Designing an antibody against a BolA family transcriptional regulator

Our target is a BolA family transcriptional regulator from Pseudomonadota: MIKVSLQDRIVQGLRDIYTPLFLEVVNDSEQHRGHKGMEGRKMAVGKLETHFTITLVCDAFRNLTRIQRHRHFYDILSKILEKKTYSEIHALSLRLVSPEEFERNL

We start from this antibody Fv, with its heavy chain (HC) and light chain (LC) each numbered sequentially: VH: EVKLVESGGGLVQPGGSLKLSCAASGITFNNNFMSWVRQTPEKRLEWVAYIMQNDDDKYYPDTVKGRFTISRDNAKNSLYLQMSSLRSEDTAMYYCARGRPEEPFSFGLDVWGAGTTVTVSS VL: DIQMTQSPSSLSASLGGKVTITCKASQDIKNYLAWYQHKPGKGPRLLIQYASKLAPDIPSRFTGSGSGRDYSFSISNLEPEDIAIYYCLQFWDSSTFGGGTQLEIK

In silico complex, binder last:
Amino acid sequence: MIKVSLQDRIVQGLRDIYTPLFLEVVNDSEQHRGHKGMEGRKMAVGKLETHFTITLVCDAFRNLTRIQRHRHFYDILSKILEKKTYSEIHALSLRLVSPEEFERNL
Amino acid sequence: EVKLVESGGGLVQPGGSLKLSCAASGITFNNNFMSWVRQTPEKRLEWVAYIMQNDDDKYYPDTVKGRFTISRDNAKNSLYLQMSSLRSEDTAMYYCARGRPEEPFSFGLDVWGAGTTVTVSS
Amino acid sequence: DIQMTQSPSSLSASLGGKVTITCKASQDIKNYLAWYQHKPGKGPRLLIQYASKLAPDIPSRFTGSGSGRDYSFSISNLEPEDIAIYYCLQFWDSSTFGGGTQLEIK
């Protein structure tokens, strides 16, 4: 059985719900592993998936304010993931834009 | 057990400045959002600032935009409100509050402090 | 800007009775509505979130309902501890509180 990473679950779930023009999900967790988890203890072997940078471009954002986009996104993400898995995410860096905003580099 | 404690309130003249602080304990920072809300002497509640998990996502109503700045220091579990160009209408009890995602998901303000009083008068 | 109209501004009721408070939004707020209890010297207390979801440790005699623009909140089997000011909050776009309802028990 092939293990599905948290990153892969996020990618697939967002594609299914938003049908995005563009979606990029980057796992930034390795950049944070050395700063906090190495203060006198070895990290256990395994994939760390706690920090993500996400760019999501979709039609659904055309009629939403920036606050509404963020609230909608977090609501959807928590439905994609179980509550326990969702709580393992420590930080998200989000760019949630319409296709028109993306073309204007906004 | 999450606890929020505001400080930094006081008496200030119109046009003055004041910085409020909110110390959090027992809080988990996984996707927690923070707000400042004030209660006027007329007992109306007004949102005055909102910040997501990082300093880049800050929001204000038009009544305070350009005068108030929300910020956070996640290493110190602290939230701040820098207020400038204060007016008599800013007189209120100021609360800090936490919002977090839940299933089924909404971001209500579920933990509040007891507040700190700001009085702006001549 | 989403306006919230809360009614009534004050209520008087008997112990053991039932009261209902309403909030009307100026536009659809997608059930992103909460109800709060506020007593002097304390911060507001979350009672109901997402229109009808009871907050942790809140008795079931507090109820919420509604959708779209029209929302209701009820307290049954009134107790002396229920004397407070009650507020609705929309959090679909920004945050807007209703004007409050002062509950008294005679």
């Amino acid at each position: 059985m092939i293990k599905v990473s948290l990153q892969d679950r996020i990618v697939q779930g967002l594609r299914d719900i938003y049908t995005p023009l563009f979606l990029e999900v980057v796992n930034d967790s390795e950049q944070h592993r050395g700063h906090k988890g190495m203060e006198g203890r070895k990290m256990a072997v395994g994939k760390l998936e706690t920090h993500f940078t996400i760019t999501l471009v979709c039609d659904a954002f055309r009629n939403l304010t920036r606050i509404q986009r963020h609230r909608h996104f977090y609501d959807i993400l928590s439905k994609i993931l179980e509550k326990k898995t969702y709580s393992e995410i420590h930080a998200l860096s989000l760019r949630l834009v319409s296709p028109e905003e993306f073309e204007r580099n906004l | 057990e999450v606890k929020l404690v505001e400080s930094g309130g006081g008496l200030v003249q119109p046009g003055g400045s004041l910085k409020l602080s909110c110390a959090a304990s027992g809080i988990t920072f996984n996707n927690n959002f923070m707000s400042w809300v004030r209660q006027t002497p007329e007992k109306r509640l007004e949102w005055v600032a909102y910040i997501m998990q990082n300093d880049d996502d800050k929001y204000y109503p038009d009544t305070v935009k350009g005068r108030f700045t929300i910020s956070r220091d996640n290493a110190k579990n602290s939230l701040y409100l820098q207020m400038s160009s204060l007016r008599s209408e800013d007189t209120a009890m100021y609360y800090c509050a936490r919002g977090r995602p839940e299933e089924p998901f909404s971001f209500g303000l579920d933990v509040w402090g007891a507040g700190t009083t700001v009085t702006v008068s001549s | 800007d989403i306006q919230m109209t809360q009614s009534p501004s004050s209520l008087s009721a008997s112990l053991g009775g039932k009261v209902t408070i309403t909030c009307k939004a100026s536009q659809d707020i997608k059930n992103y509505l909460a109800w709060y209890q506020h007593k002097p010297g304390k911060g507001p207390r979350l009672l109901i979130q997402y229109a009808s979801k009871l907050a942790p440790d809140i008795p079931s005699r507090f109820t919420g309902s509604g959708s779209g623009r029209d929302y209701s909140f009820s307290i049954s089997n009134l107790e002396p501890e229920d004397i407070a000011i009650y507020y609705c909050l929309q959090f679909w776009d920004s945050s807007t509180f209703g004007g409050g309802t002062q509950l008294e028990i005679k």

Nothing here has been measured; every structure and every effect on binding is a model's prediction.

We begin with two mutations, F to S at HC position 105 and S to P at LC position 94. Probably, they leave the binder holding the target more tightly. The starting design has no reliable pose, but now LC P94 rests against target I67, and its backbone hydrogen bonds to target R71. HC S105 makes no lasting contact. We can't say which mutation matters more, and both go into our template, the best design so far.

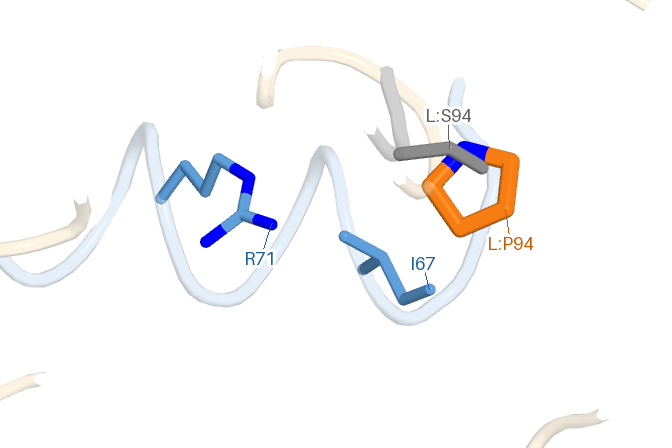
S to P at LC position 94 beside target I67 and R71, with the old side chain gray, the new one orange and target residues blue. Dashes in these pictures mark polar contacts in a single prediction; the text goes by what most predictions agree on, which may be fewer bonds.

Next come F to Q at HC position 107 and P to E at LC position 94. This variant gains predicted affinity. HC Q107 stays against target R71 but gives up the old ring's contact with target Y74, while LC E94 only grazes target I67 and loses the backbone bond. These contacts don't explain the gain, though an amide may suit the charged surroundings. This becomes the template.

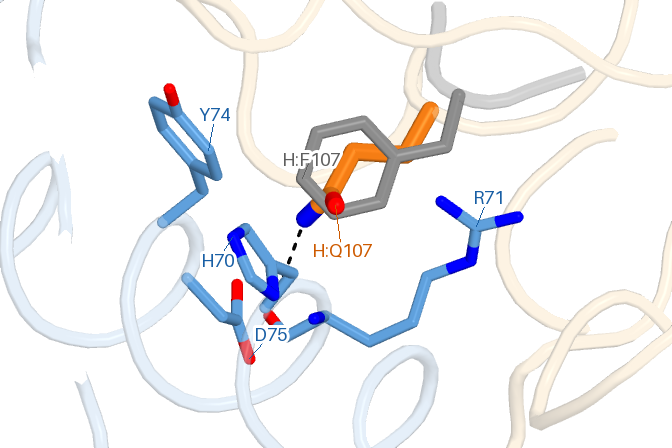
F to Q at HC position 107, with target H70, R71, Y74 and D75.

Now take F to I at HC position 33 and F to L at LC position 91. All told, the variant is predicted to bind much more weakly. In the template, HC F33 lies against target Y74, and the backbone of LC F91 bonds to target R71. With both rings replaced, no dependable pose emerges. Either could be responsible, and we keep both.

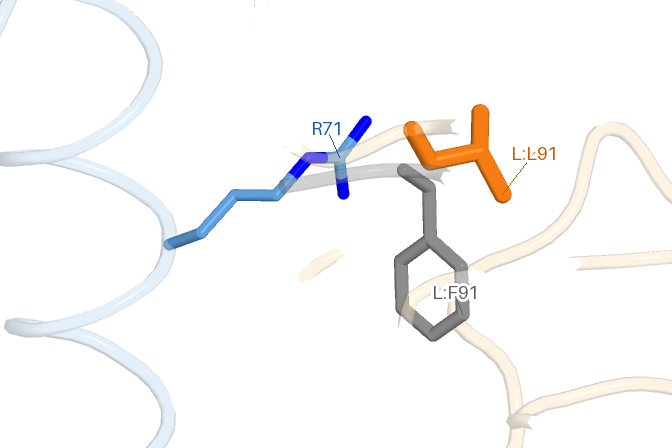
F to L at LC position 91, with target R71.

Then we have Y to F at HC position 50 and Q to T at HC position 107. It would seem that these leave modelled affinity lower. HC F50 still meets target I67, but without the hydroxyl it cannot hydrogen bond to target R71. The shorter HC T107 also loses hold of R71. Loosening two contacts with one arginine plausibly explains the drop, and the template stands.

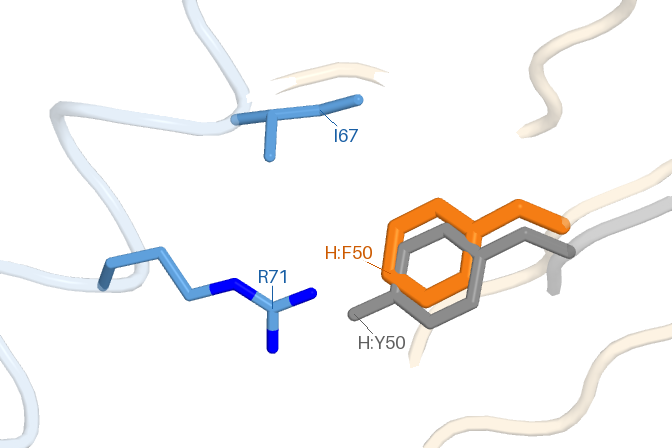
Y to F at HC position 50, with target I67 and R71.

Following a single mutation, M to L at HC position 52, predicted binding is sharply reduced. HC M52 nestles against target I67 and H70, whereas leucine gives no reliable pose. Both side chains are hydrophobic, so I infer that shape matters: methionine is unbranched and flexible. It stays.

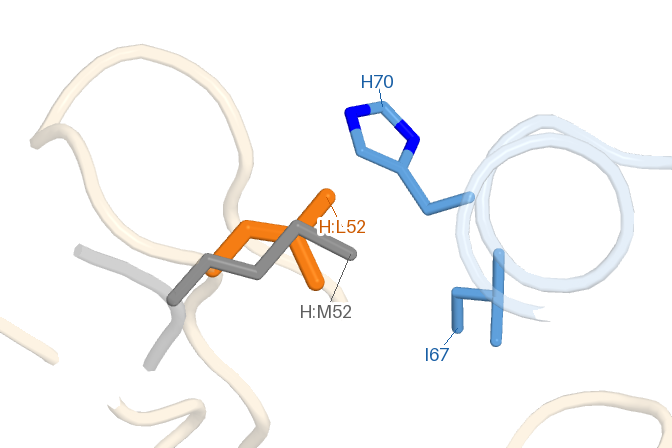
M to L at HC position 52, with target I67 and H70.

Consider Q to Y at HC position 53 with P to R at HC position 101. Probably, the pair leaves the binder gripping less tightly. HC Y53 merely brushes target Y74, where glutamine made a hydrogen bond. HC R101 still touches Y74 but lacks the proline's backbone bond to target Y86. New contacts from HC P104 and Q107 apparently don't compensate, so we keep the template.

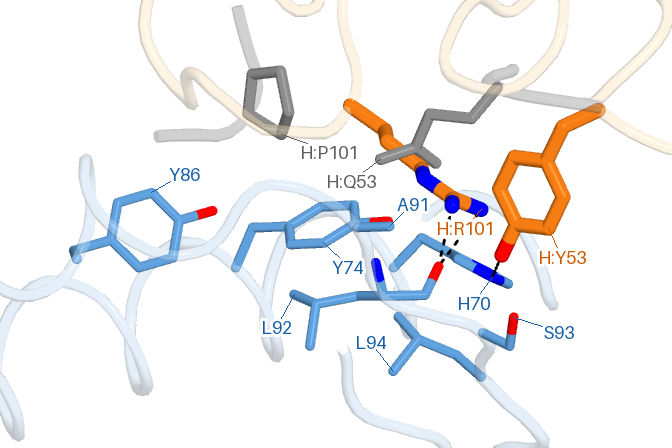
P to R at HC position 101 and Q to Y at HC position 53, with target residues including Y74 and Y86.

Next are M to I at HC position 52 and E to D at HC position 102. This variant loses a great deal of predicted affinity. HC I52 keeps target H70 but loses I67. HC D102 still meets target Y86, without the backbone hydrogen bond, and LC D93 loses its bond to target Q68. Branching at HC 52 again looks unwelcome, though the shorter acid may share the blame. Neither is kept.

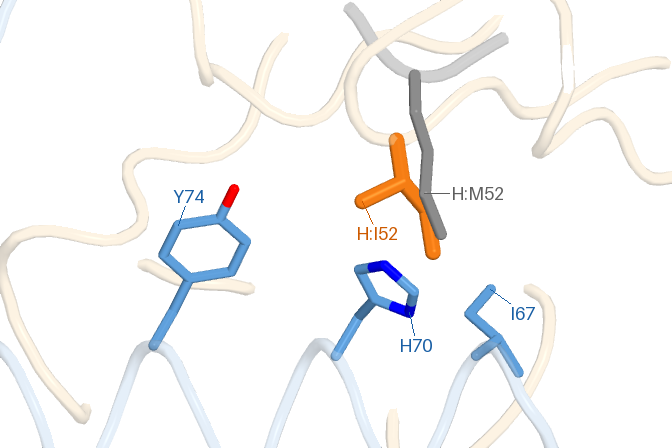
M to I at HC position 52, with target I67, H70 and Y74.

Now we pair Y to F at HC position 50 with Y to Q at HC position 59. All told, the variant is expected to bind far more weakly. Both tyrosines lean on target I67 in the template, and HC Y50 also bonds to target R71. The variant has no trustworthy pose, perhaps because two neighboring supports change together. The template is unchanged.

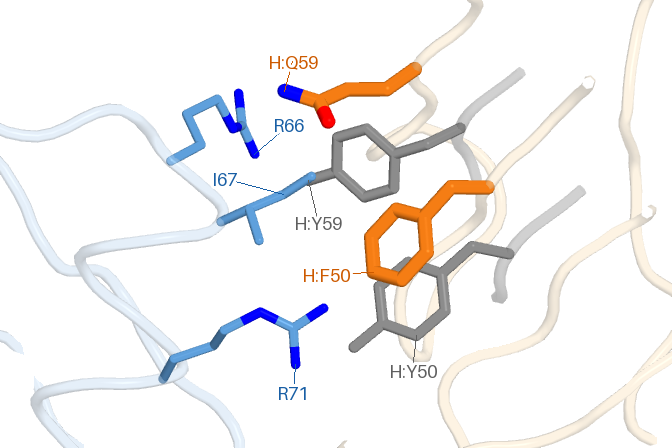
Y to F at HC position 50 and Y to Q at HC position 59, with target R66, I67 and R71.

Here is Y to M at HC position 50, alone. It would seem that this leaves predicted affinity much higher. HC M50 gives up target I67 and the hydrogen bond to target R71, and lies against that arginine instead. Elsewhere, HC N31 bonds to the backbone of target I89, HC Q53 settles against target Y74, and HC Y59 against target R66. So the hydroxyl is dispensable after all. My inference is that a flexible chain lets the surrounding loops seat better than either ring does. This is our new template.

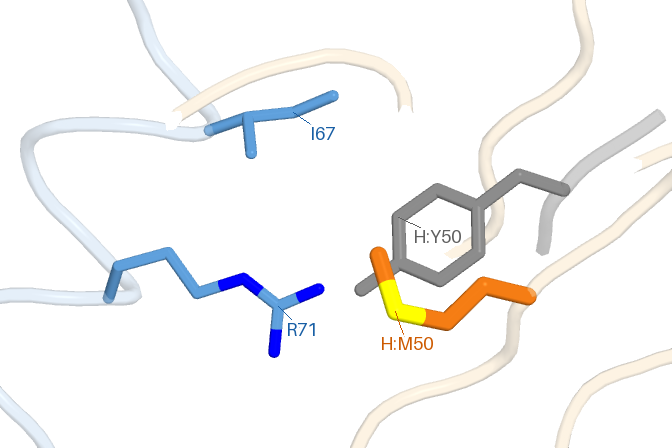
Y to M at HC position 50, with target I67 and R71.

Following N to F at HC position 30 and W to L at LC position 92, modelled binding is greatly reduced. HC 30 hardly reaches the target either way. LC W92, however, covers target L64, Q68 and R71, while leucine only skims that area, and HC N31, Q53 and Y59 lose hydrogen bonds. The missing broad ring is the likelier cause, and we discard both mutations.

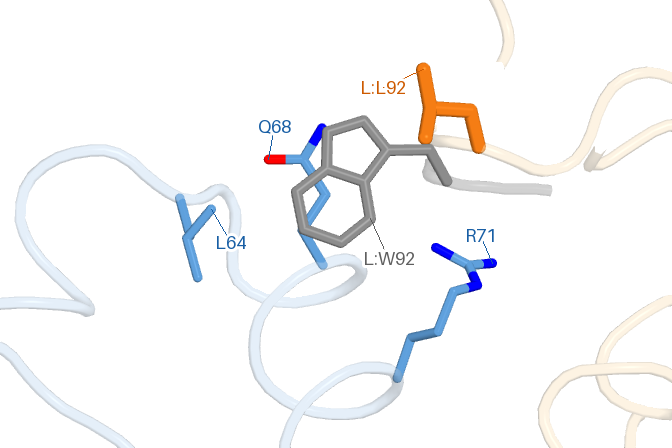
W to L at LC position 92, with target L64, Q68 and R71.

Take Y to S at HC position 59 and S to N at LC position 95. Probably, they leave the binder attached far less tightly. HC Y59 rests on target R66 and I67 and hydrogen bonds to R66; serine scarcely reaches I67. LC 95 remains marginal. The pose shifts, and HC N31, Q53 and N54 lose bonds, suggesting that the tyrosine helps position the antibody. The template stays.

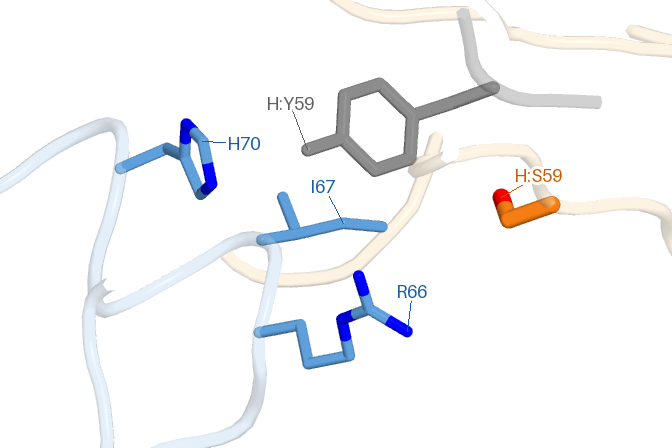
Y to S at HC position 59, with target R66, I67 and H70.

Next come N to Q at HC position 30 and N to I at HC position 54. The variant loses much of its computed affinity. HC 30 is still peripheral. HC N54 hydrogen bonds to target S93 and the backbone of target L92, which an isoleucine side chain cannot do; it meets target H51 and A91 instead. Two bonds to target D75 also disappear. This strand seems to want a polar partner, and we keep the template.

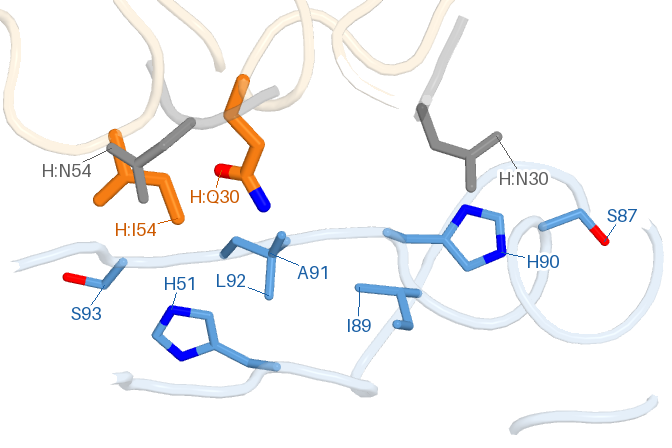
N to I at HC position 54 and N to Q at HC position 30, with target residues including H51, A91, L92 and S93.

Then we have N to K at HC position 31 and Y to R at LC position 32. All told, this variant is predicted to bind much more weakly. HC K31 keeps the bond to the backbone of target I89 and adds one to S87, but leaves Y86. LC R32 forms a salt bridge with target D75, replacing the tyrosine's hydrogen bond and its packing against target R71 and D75. HC Q53 and N54 lose bonds to target Y86 and L92. A new charge pair apparently cannot make up for the poorer fit, so neither mutation stays.

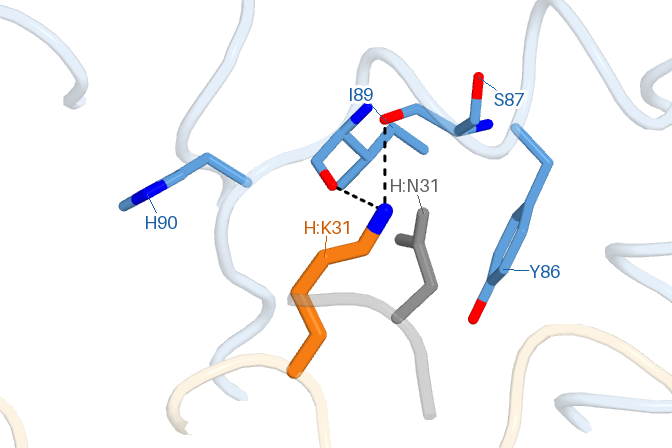
N to K at HC position 31, with target Y86, S87, I89 and H90.

Consider M to G at HC position 50 and F to G at LC position 91. It would seem that these leave expected affinity far lower. Both original side chains press against target R71. With glycines, only the backbone bond from LC 91 survives there, and the pose moves. The arginine probably needs side chains around it, and the template retains them.

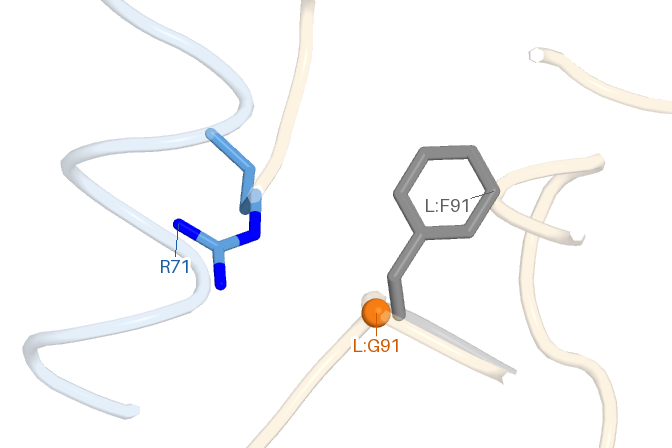
F to G at LC position 91, with target R71.

Following P to I at HC position 101 and D to T at LC position 93, predicted binding falls steeply. In the template, HC P101 sits against target Y74, while LC D93 touches and hydrogen bonds to target T65 and Q68. The variant has no reliable pose. Losing proline's rigidity or aspartate's carboxylate could each explain that, and neither mutation is kept.

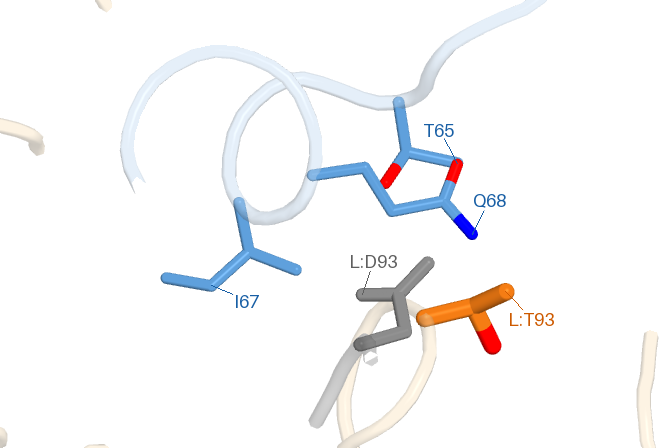
D to T at LC position 93, with target T65, I67 and Q68.

Our best design, then, carries HC M50, S105 and Q107 with LC E94. It has a confidently modelled interface and is predicted to bind far better than the start: VH: EVKLVESGGGLVQPGGSLKLSCAASGITFNNNFMSWVRQTPEKRLEWVAMIMQNDDDKYYPDTVKGRFTISRDNAKNSLYLQMSSLRSEDTAMYYCARGRPEEPSSQGLDVWGAGTTVTVSS VL: DIQMTQSPSSLSASLGGKVTITCKASQDIKNYLAWYQHKPGKGPRLLIQYASKLAPDIPSRFTGSGSGRDYSFSISNLEPEDIAIYYCLQFWDESTFGGGTQLEIK

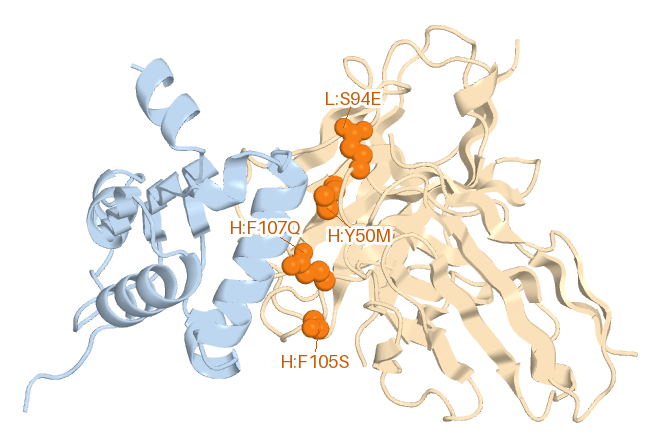
The final complex, with the target pale blue, the binder pale orange and side chains that differ from the start as orange spheres.

So what does this target want? The predictions favor enclosing target R71 with flexible HC M50, the amide of HC Q107, and aromatic LC Y32, F91 and W92. Along the same helix, they favor unbranched HC M52 against target H70 and Y74, HC F33 and P101 against Y74, and a tyrosine at HC 59 spanning target R66 and I67.

Around that core, the favored partners are polar: HC N31 for the backbone of target I89, HC Q53 for Y86, HC N54 for L92 and S93, and LC D93 for T65 and Q68. LC Y32 and Y50 hydrogen bond to target D75, while HC D57 and E103 form salt bridges with target R66 and K83.

The predictions argue against branching at HC 52, a ring or glycine at HC 50, shrinking the contacting aromatics at HC 33 and 59 or LC 91 and 92, and trading well-placed amides for greasy or longer side chains. Most of those mutations came in pairs, so the firmest single lessons are the methionines at HC 50 and 52.